# Sequence changes in a minibinder against an Arc-like domain protein

The target is the Arc-like DNA binding domain-containing protein of Pseudomonas linyingensis.

Target sequence: MCYRIYAMSKIDLQVNFRMPADLKARLEAVAKENHRSLTAEIVARLEESLIPRTMDAIEAARPAELERELTDLSVQSYHLTYELSIIQKQIVQAETDEERFRLIRQADELSARIAEVEVLRMKKMQQVAMLKRNAAQP

Starting binder sequence: DDDEDRIFILNMLQMMFKMNLKNWQRVMKFARKMREDPGDEDVREEKKELIEDVDKQTEELKKAKKKFDYIKRRR

Modelled complex:
Amino acid sequence: MCYRIYAMSKIDLQVNFRMPADLKARLEAVAKENHRSLTAEIVARLEESLIPRTMDAIEAARPAELERELTDLSVQSYHLTYELSIIQKQIVQAETDEERFRLIRQADELSARIAEVEVLRMKKMQQVAMLKRNAAQP
Amino acid sequence: DDDEDRIFILNMLQMMFKMNLKNWQRVMKFARKMREDPGDEDVREEKKELIEDVDKQTEELKKAKKKFDYIKRRR
């Protein structure tokens, strides 16, 4: 049995797949209980399963702890970027191509770590912004 | 005061990323040119200019070190 799911995009796409009859029946019953189509129930459950766990962290974290963690990530990003600045000079000053490209590999690894810290920092900034929005509600 | 620290962090990180990206592109171009023609006079001149610009970057980052250390310590 094939089911069609519309993608929520500028181009609607049809997806066909088969599912066990027992699963279909259970989803139909839940969809009826929720007053929506089988397709809408499936899409909602798939979207829910893709929600990142950052919302749980926001609800559990204290305001001061979130601010401290954001500060720590910012300081870490600064230190890693400063190290990258040092390696950039070493690359220019290297006496051999072998040393220069070894240092380039080190800089690439450092850049990857900076990107990881920046992803975490951006997520933490979102958590802080959400906390401030909730605190501002009457 | 906390708002001032937050603004400083954001502006400084943005400036640092822009400077590092610009200099990184030049460093990679320089490294490729040195492999191709290490005796080229234009490559040697670029080396001097690039060292000066990376030094300016490093000195700006040094100026920020004390303030980042203060902000970390205060938390």

All structures and outcomes described here are computed predictions, and none has been measured.

1. With N23->L/A64->R in place, the binder is predicted to bind worse than the starting design, which remains the running best. Position 23 only grazes target Q88 with either side chain, and R64 gives up alanine's marginal contact with target Y78. These small differences do not explain the decline.

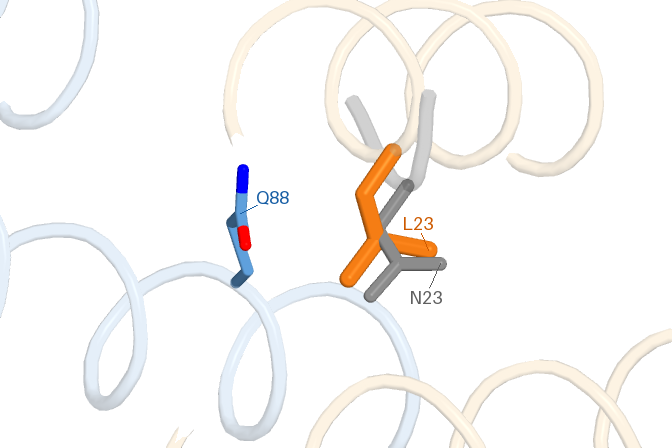
N23->L beside target Q88, with the old side chain in gray, the new one in orange and the target in blue. Each close-up shows one of several predicted models, with close polar atoms joined by dashes; only those that persist from model to model count as bonds in the text.

2. Modelling suggests that L13->R/D55->A/K72->L hinders recognition, and the mutant is discarded. L13 lies against target S74, Y78 and R121, whereas arginine pairs with target E118 but brings its charge close to R121. A55 loses the salt bridge to target K89, and L72 scarcely reaches target V75. Any of these could contribute.

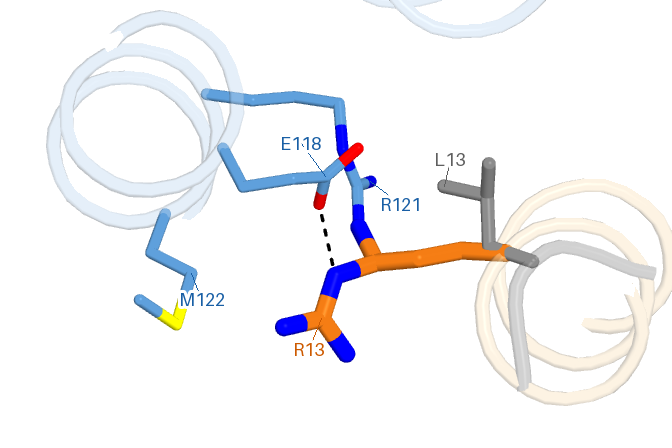
L13->R near target E118, R121 and M122, with the old binder overlaid on the new pose.

3. In the modelled complex, L10->N/W24->Q enhances affinity and becomes the running best. N10 keeps leucine's contact with target M125 and adds a hydrogen bond to target R121. Q24 exchanges tryptophan's packing against target Q88, I91 and A107 for hydrogen bonds to target Q88 and D108. Amides plausibly suit these polar partners, although neither change is tested alone.

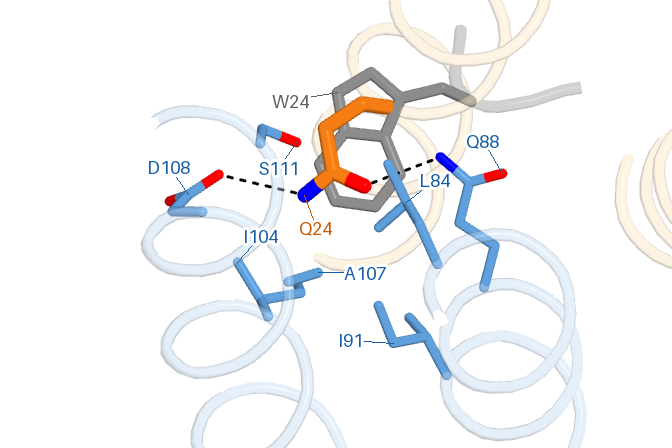
W24->Q among target Q88, I91, A107 and D108.

4. Consider F17->V/N20->A/I51->L. It is predicted to help binding and is carried forward into the running best. V17 retains contact with target E118 but leaves I114 and A115, while A20 leaves target L84 and keeps its backbone hydrogen bond to Q88. L51 reaches target K89 and Q93 as well as V92. This wider packing may help, but its share cannot be separated.

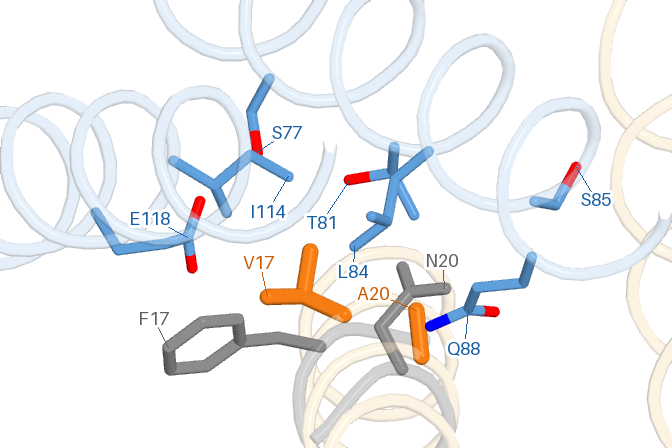
F17->V/N20->A facing target L84, Q88, I114 and E118.

5. With R6->I/V54->I/T58->I, the binder is expected to bind about as well as the running best, which stands. I6 and I58 trade hydrogen bonds to target T71 and S85 for packing, I6 against target E67 and L70, and I58 against target Y82, S85 and I86. Like valine, I54 meets target Q88 and K89.

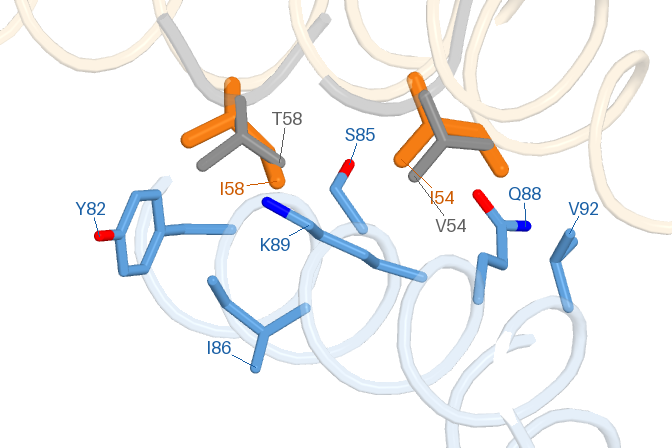
V54->I/T58->I alongside target Y82, S85, I86, Q88 and K89.

6. The model suggests that R6->I/F30->L has little effect on recognition, so neither change is kept. I6 rests on target L70 instead of bonding to T71, and L30 loses phenylalanine's contacts with target V92 and R100. Binder M34 now meets R100, perhaps compensating.

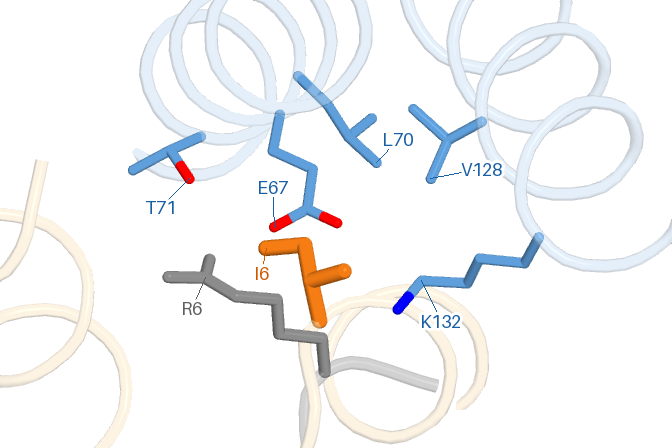
R6->I near target E67, L70 and T71.

7. The L13->Y/F30->K/R35->E mutant greatly reduces predicted affinity and is discarded. Y13 keeps target S74 and Y78 but loses S77 and R121, and K30 has no stable partner. Where R35 lies against target D97 and F101, glutamate places a negative charge near D97. Repulsion there and a poorer fit at position 13 are plausible causes.

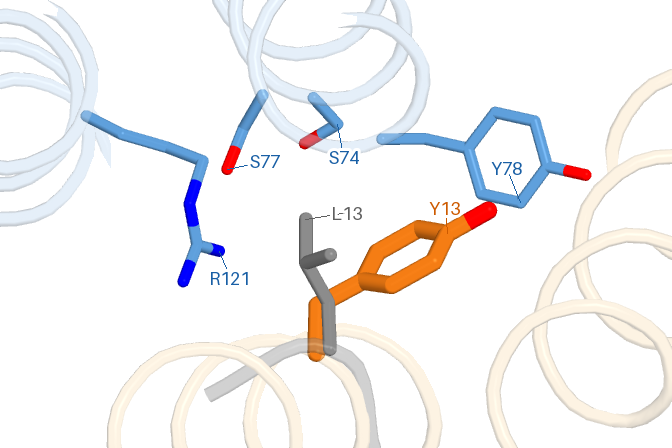
L13->Y among target S74, S77, Y78 and R121.

8. Next comes V54->I/T58->I, which leaves predicted binding about the same and is not retained. I54 preserves the contacts with target Q88 and K89, while I58 replaces the hydrogen bond to target S85 with packing against S85 and I86. Comparison with mutant 5 suggests that R6->I matters little.

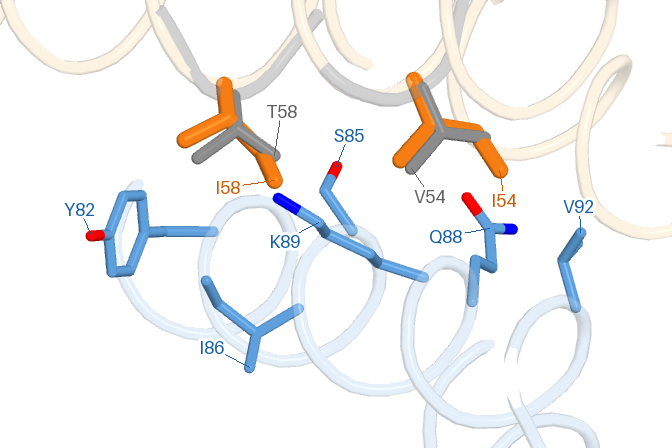
V54->I/T58->I facing target S85, I86, Q88 and K89.

9. With N10->Q/F30->L/F68->L in place, expected binding is similar, and the running best stands. Q10 preserves asparagine's hydrogen bonds to target S74 and R121 and also reaches L70. L68 adds target V75 to the existing S74 and Y78 contacts, while L30 again disengages. The gains and losses may be small or may cancel.

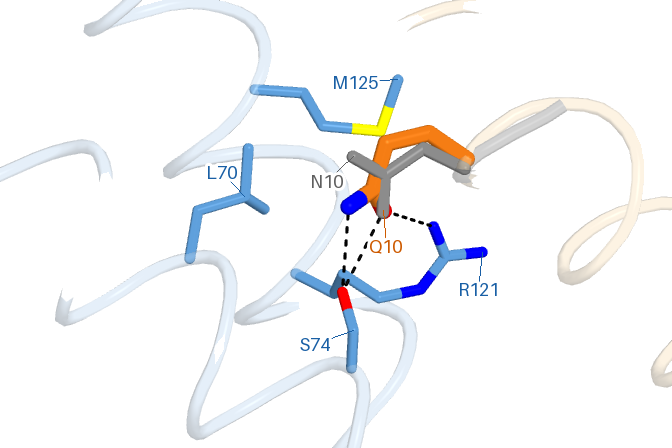
N10->Q among target L70, S74, R121 and M125.

10. Modelling indicates that R6->G/L13->F hinders recognition, and the pair is dropped. Glycine loses the hydrogen bond to target T71 and generally destabilizes helices. F13 holds only target S74, giving up S77, Y78 and R121. As with tyrosine, a ring may fit this site poorly.

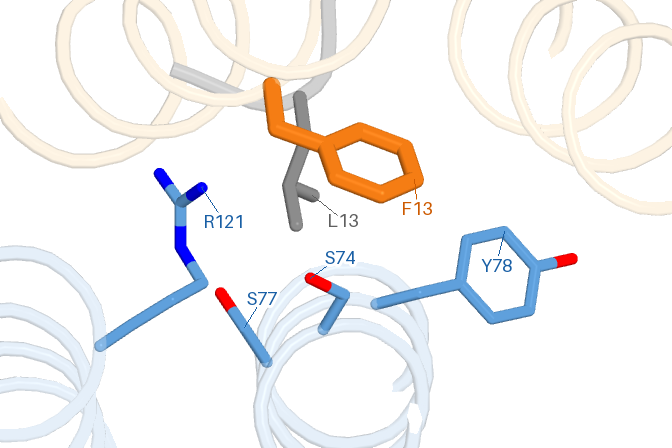
L13->F beside target S74, S77, Y78 and R121.

11. In the computed complex, N23->H/V54->D/Q57->T reduces affinity and is not kept. H23 makes firmer contact with target Q88, but D54 loses valine's packing against that residue and T57 loses glutamine's hydrogen bond to it. Placing a charge at the packed position 54 may be costly, even beside target K89.

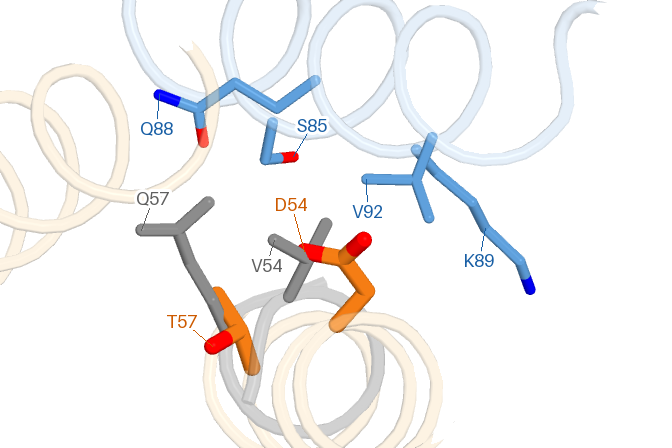
V54->D/Q57->T near target S85, Q88 and K89.

12. Consider Q57->M/K62->R. Predicted binding hardly moves, and the running best stands. M57 gives up the hydrogen bond to target Q88 and only brushes S85, while R62 engages target Y82 more than lysine does. The bond from position 57 therefore seems dispensable, unless R62 offsets its loss.

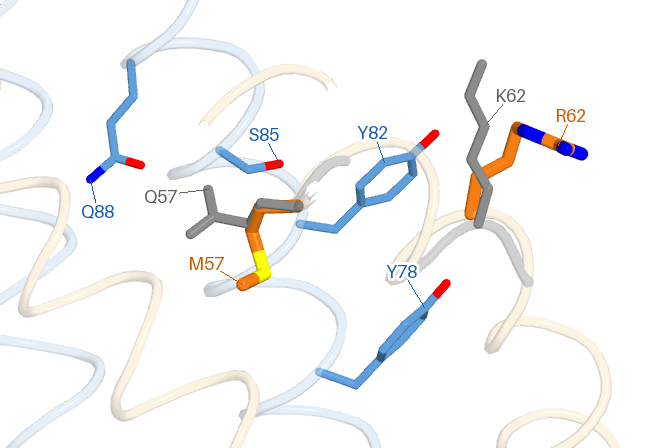
Q57->M/K62->R alongside target Y78, Y82, S85 and Q88.

13. Carrying L13->T/V54->Q, the binder is expected to bind worse, so both changes are dropped. T13 and Q54 form hydrogen bonds to the target backbone at S74 and Q88, respectively. However, position 13 loses packing against target S77 and Y78, and position 54 against Q88. The new bonds apparently do not repay the lost nonpolar contact.

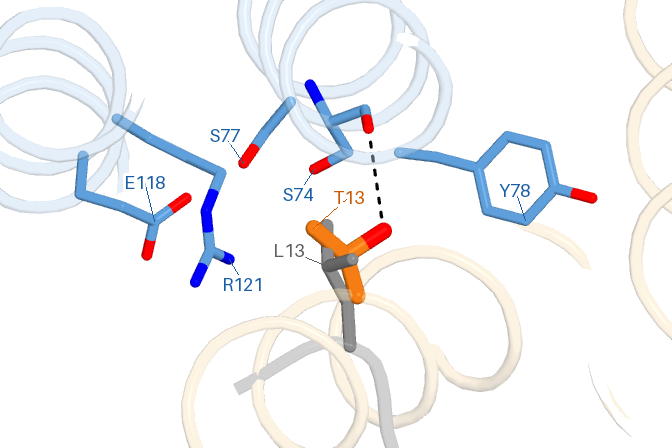
L13->T among target S74, S77, Y78 and R121.

14. The model suggests that F30->Q/K65->R leaves recognition much the same, and the running best is unchanged. Q30 loses contact with target V92 and R100. R65 settles against target Y78, which lysine only grazes, and makes a backbone hydrogen bond to it. The ring at position 30 again appears nonessential.

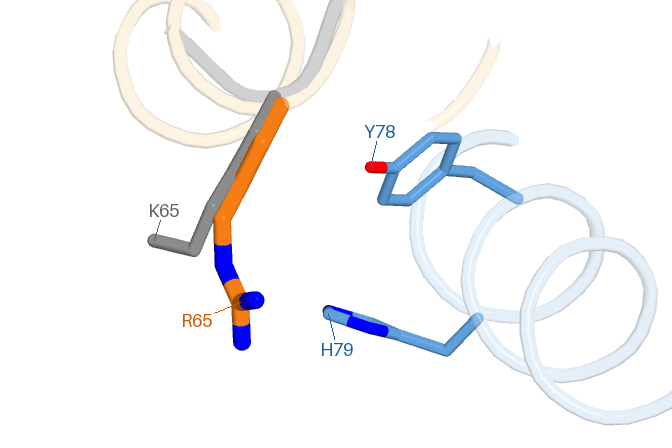
K65->R beside target Y78 and H79.

15. The L21->S/R35->F/K62->Y mutant is roughly neutral for predicted affinity and is not adopted. S21 loses leucine's contact with target S111, while Y62 firms up contact with target Y82. F35 lies against target D97 and F101 as arginine does, suggesting that position 35 needs no positive charge.

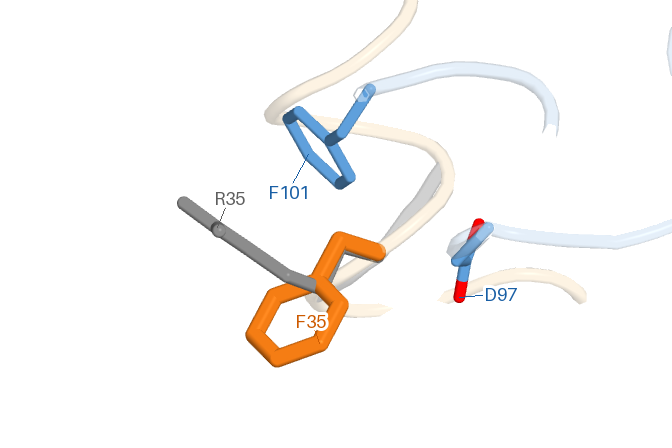
R35->F near target D97 and F101.

16. Turning to R6->I/R35->A, computed binding is about the same, and the running best stands. I6 again swaps the bond to target T71 for contact with L70, and A35 scarcely reaches target D97 and F101. Losing R35 is therefore unlikely, by itself, to explain mutant 7.

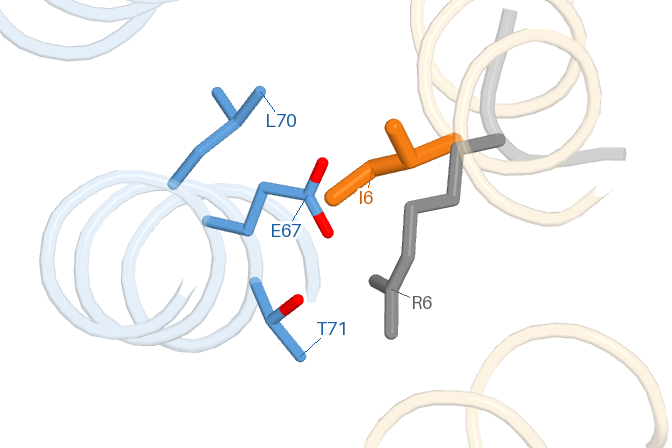
R6->I beside target E67, L70 and T71.

17. With L13->V/M28->W/A31->F, the binder is predicted to bind about equally well, and the changes are not kept. Of leucine's partners, V13 retains only target R121. W28 adds a hydrogen bond to target D108, and both W28 and F31 gain contact with target I104. Either valine is tolerated or these gains mask its cost.

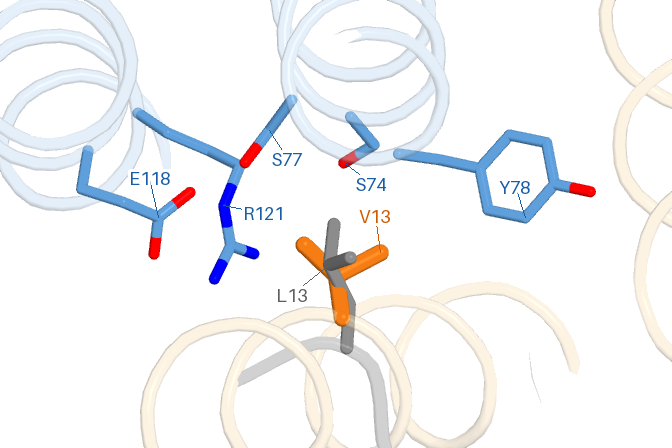
L13->V among target S74, S77, Y78 and R121.

18. Modelling suggests that N10->Q/K62->E/F68->L has little effect on recognition, leaving the running best in place. Q10 again keeps the bonds to target S74 and R121, L68 adds target V75, and E62 gains a hydrogen bond to target Y82. Losses elsewhere, including binder R6's bond to target T71, may balance these gains.

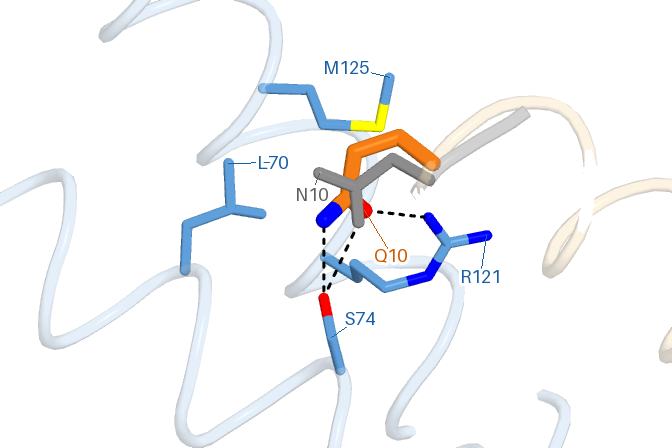
N10->Q facing target L70, S74, R121 and M125.

The best design overall is mutant 4, which carries L10->N/F17->V/N20->A/W24->Q/I51->L and is predicted to bind far better than the start, with a confidently modelled interface.

Final sequence: DDDEDRIFINNMLQMMVKMALKNQQRVMKFARKMREDPGDEDVREEKKELLEDVDKQTEELKKAKKKFDYIKRRR

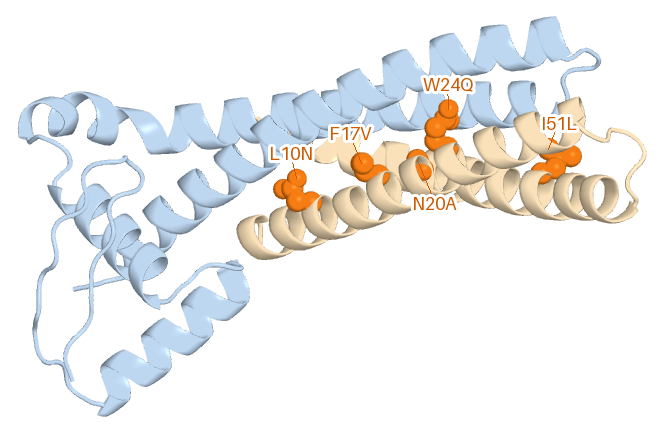
The final complex, with the target in pale blue, the binder in pale orange and side chains that differ from the start as orange spheres.

The predictions favor a binder that combines hydrogen-bonding amides with compact aliphatic packing. On its first helix, an amide at position 10 serves target S74 and R121, Q24 links target Q88 and D108, and L13 fits among target S74, S77, Y78 and R121. The small V17 and A20 are favored as a group with L51. On the second helix, L51 and valine or isoleucine at position 54 cover target Q88, K89, V92 and Q93, while D55 pairs with K89, and L61 and F68 meet target Y78. Binder positions 30 and 62 appear permissive, and extra contacts alone do not ensure a gain.

The predictions disfavor mutants with aromatic, charged or polar residues at position 13, polar or charged residues at position 54, or an acid at position 35 facing target D97. Because these changes all occur alongside others, each warning remains an inference.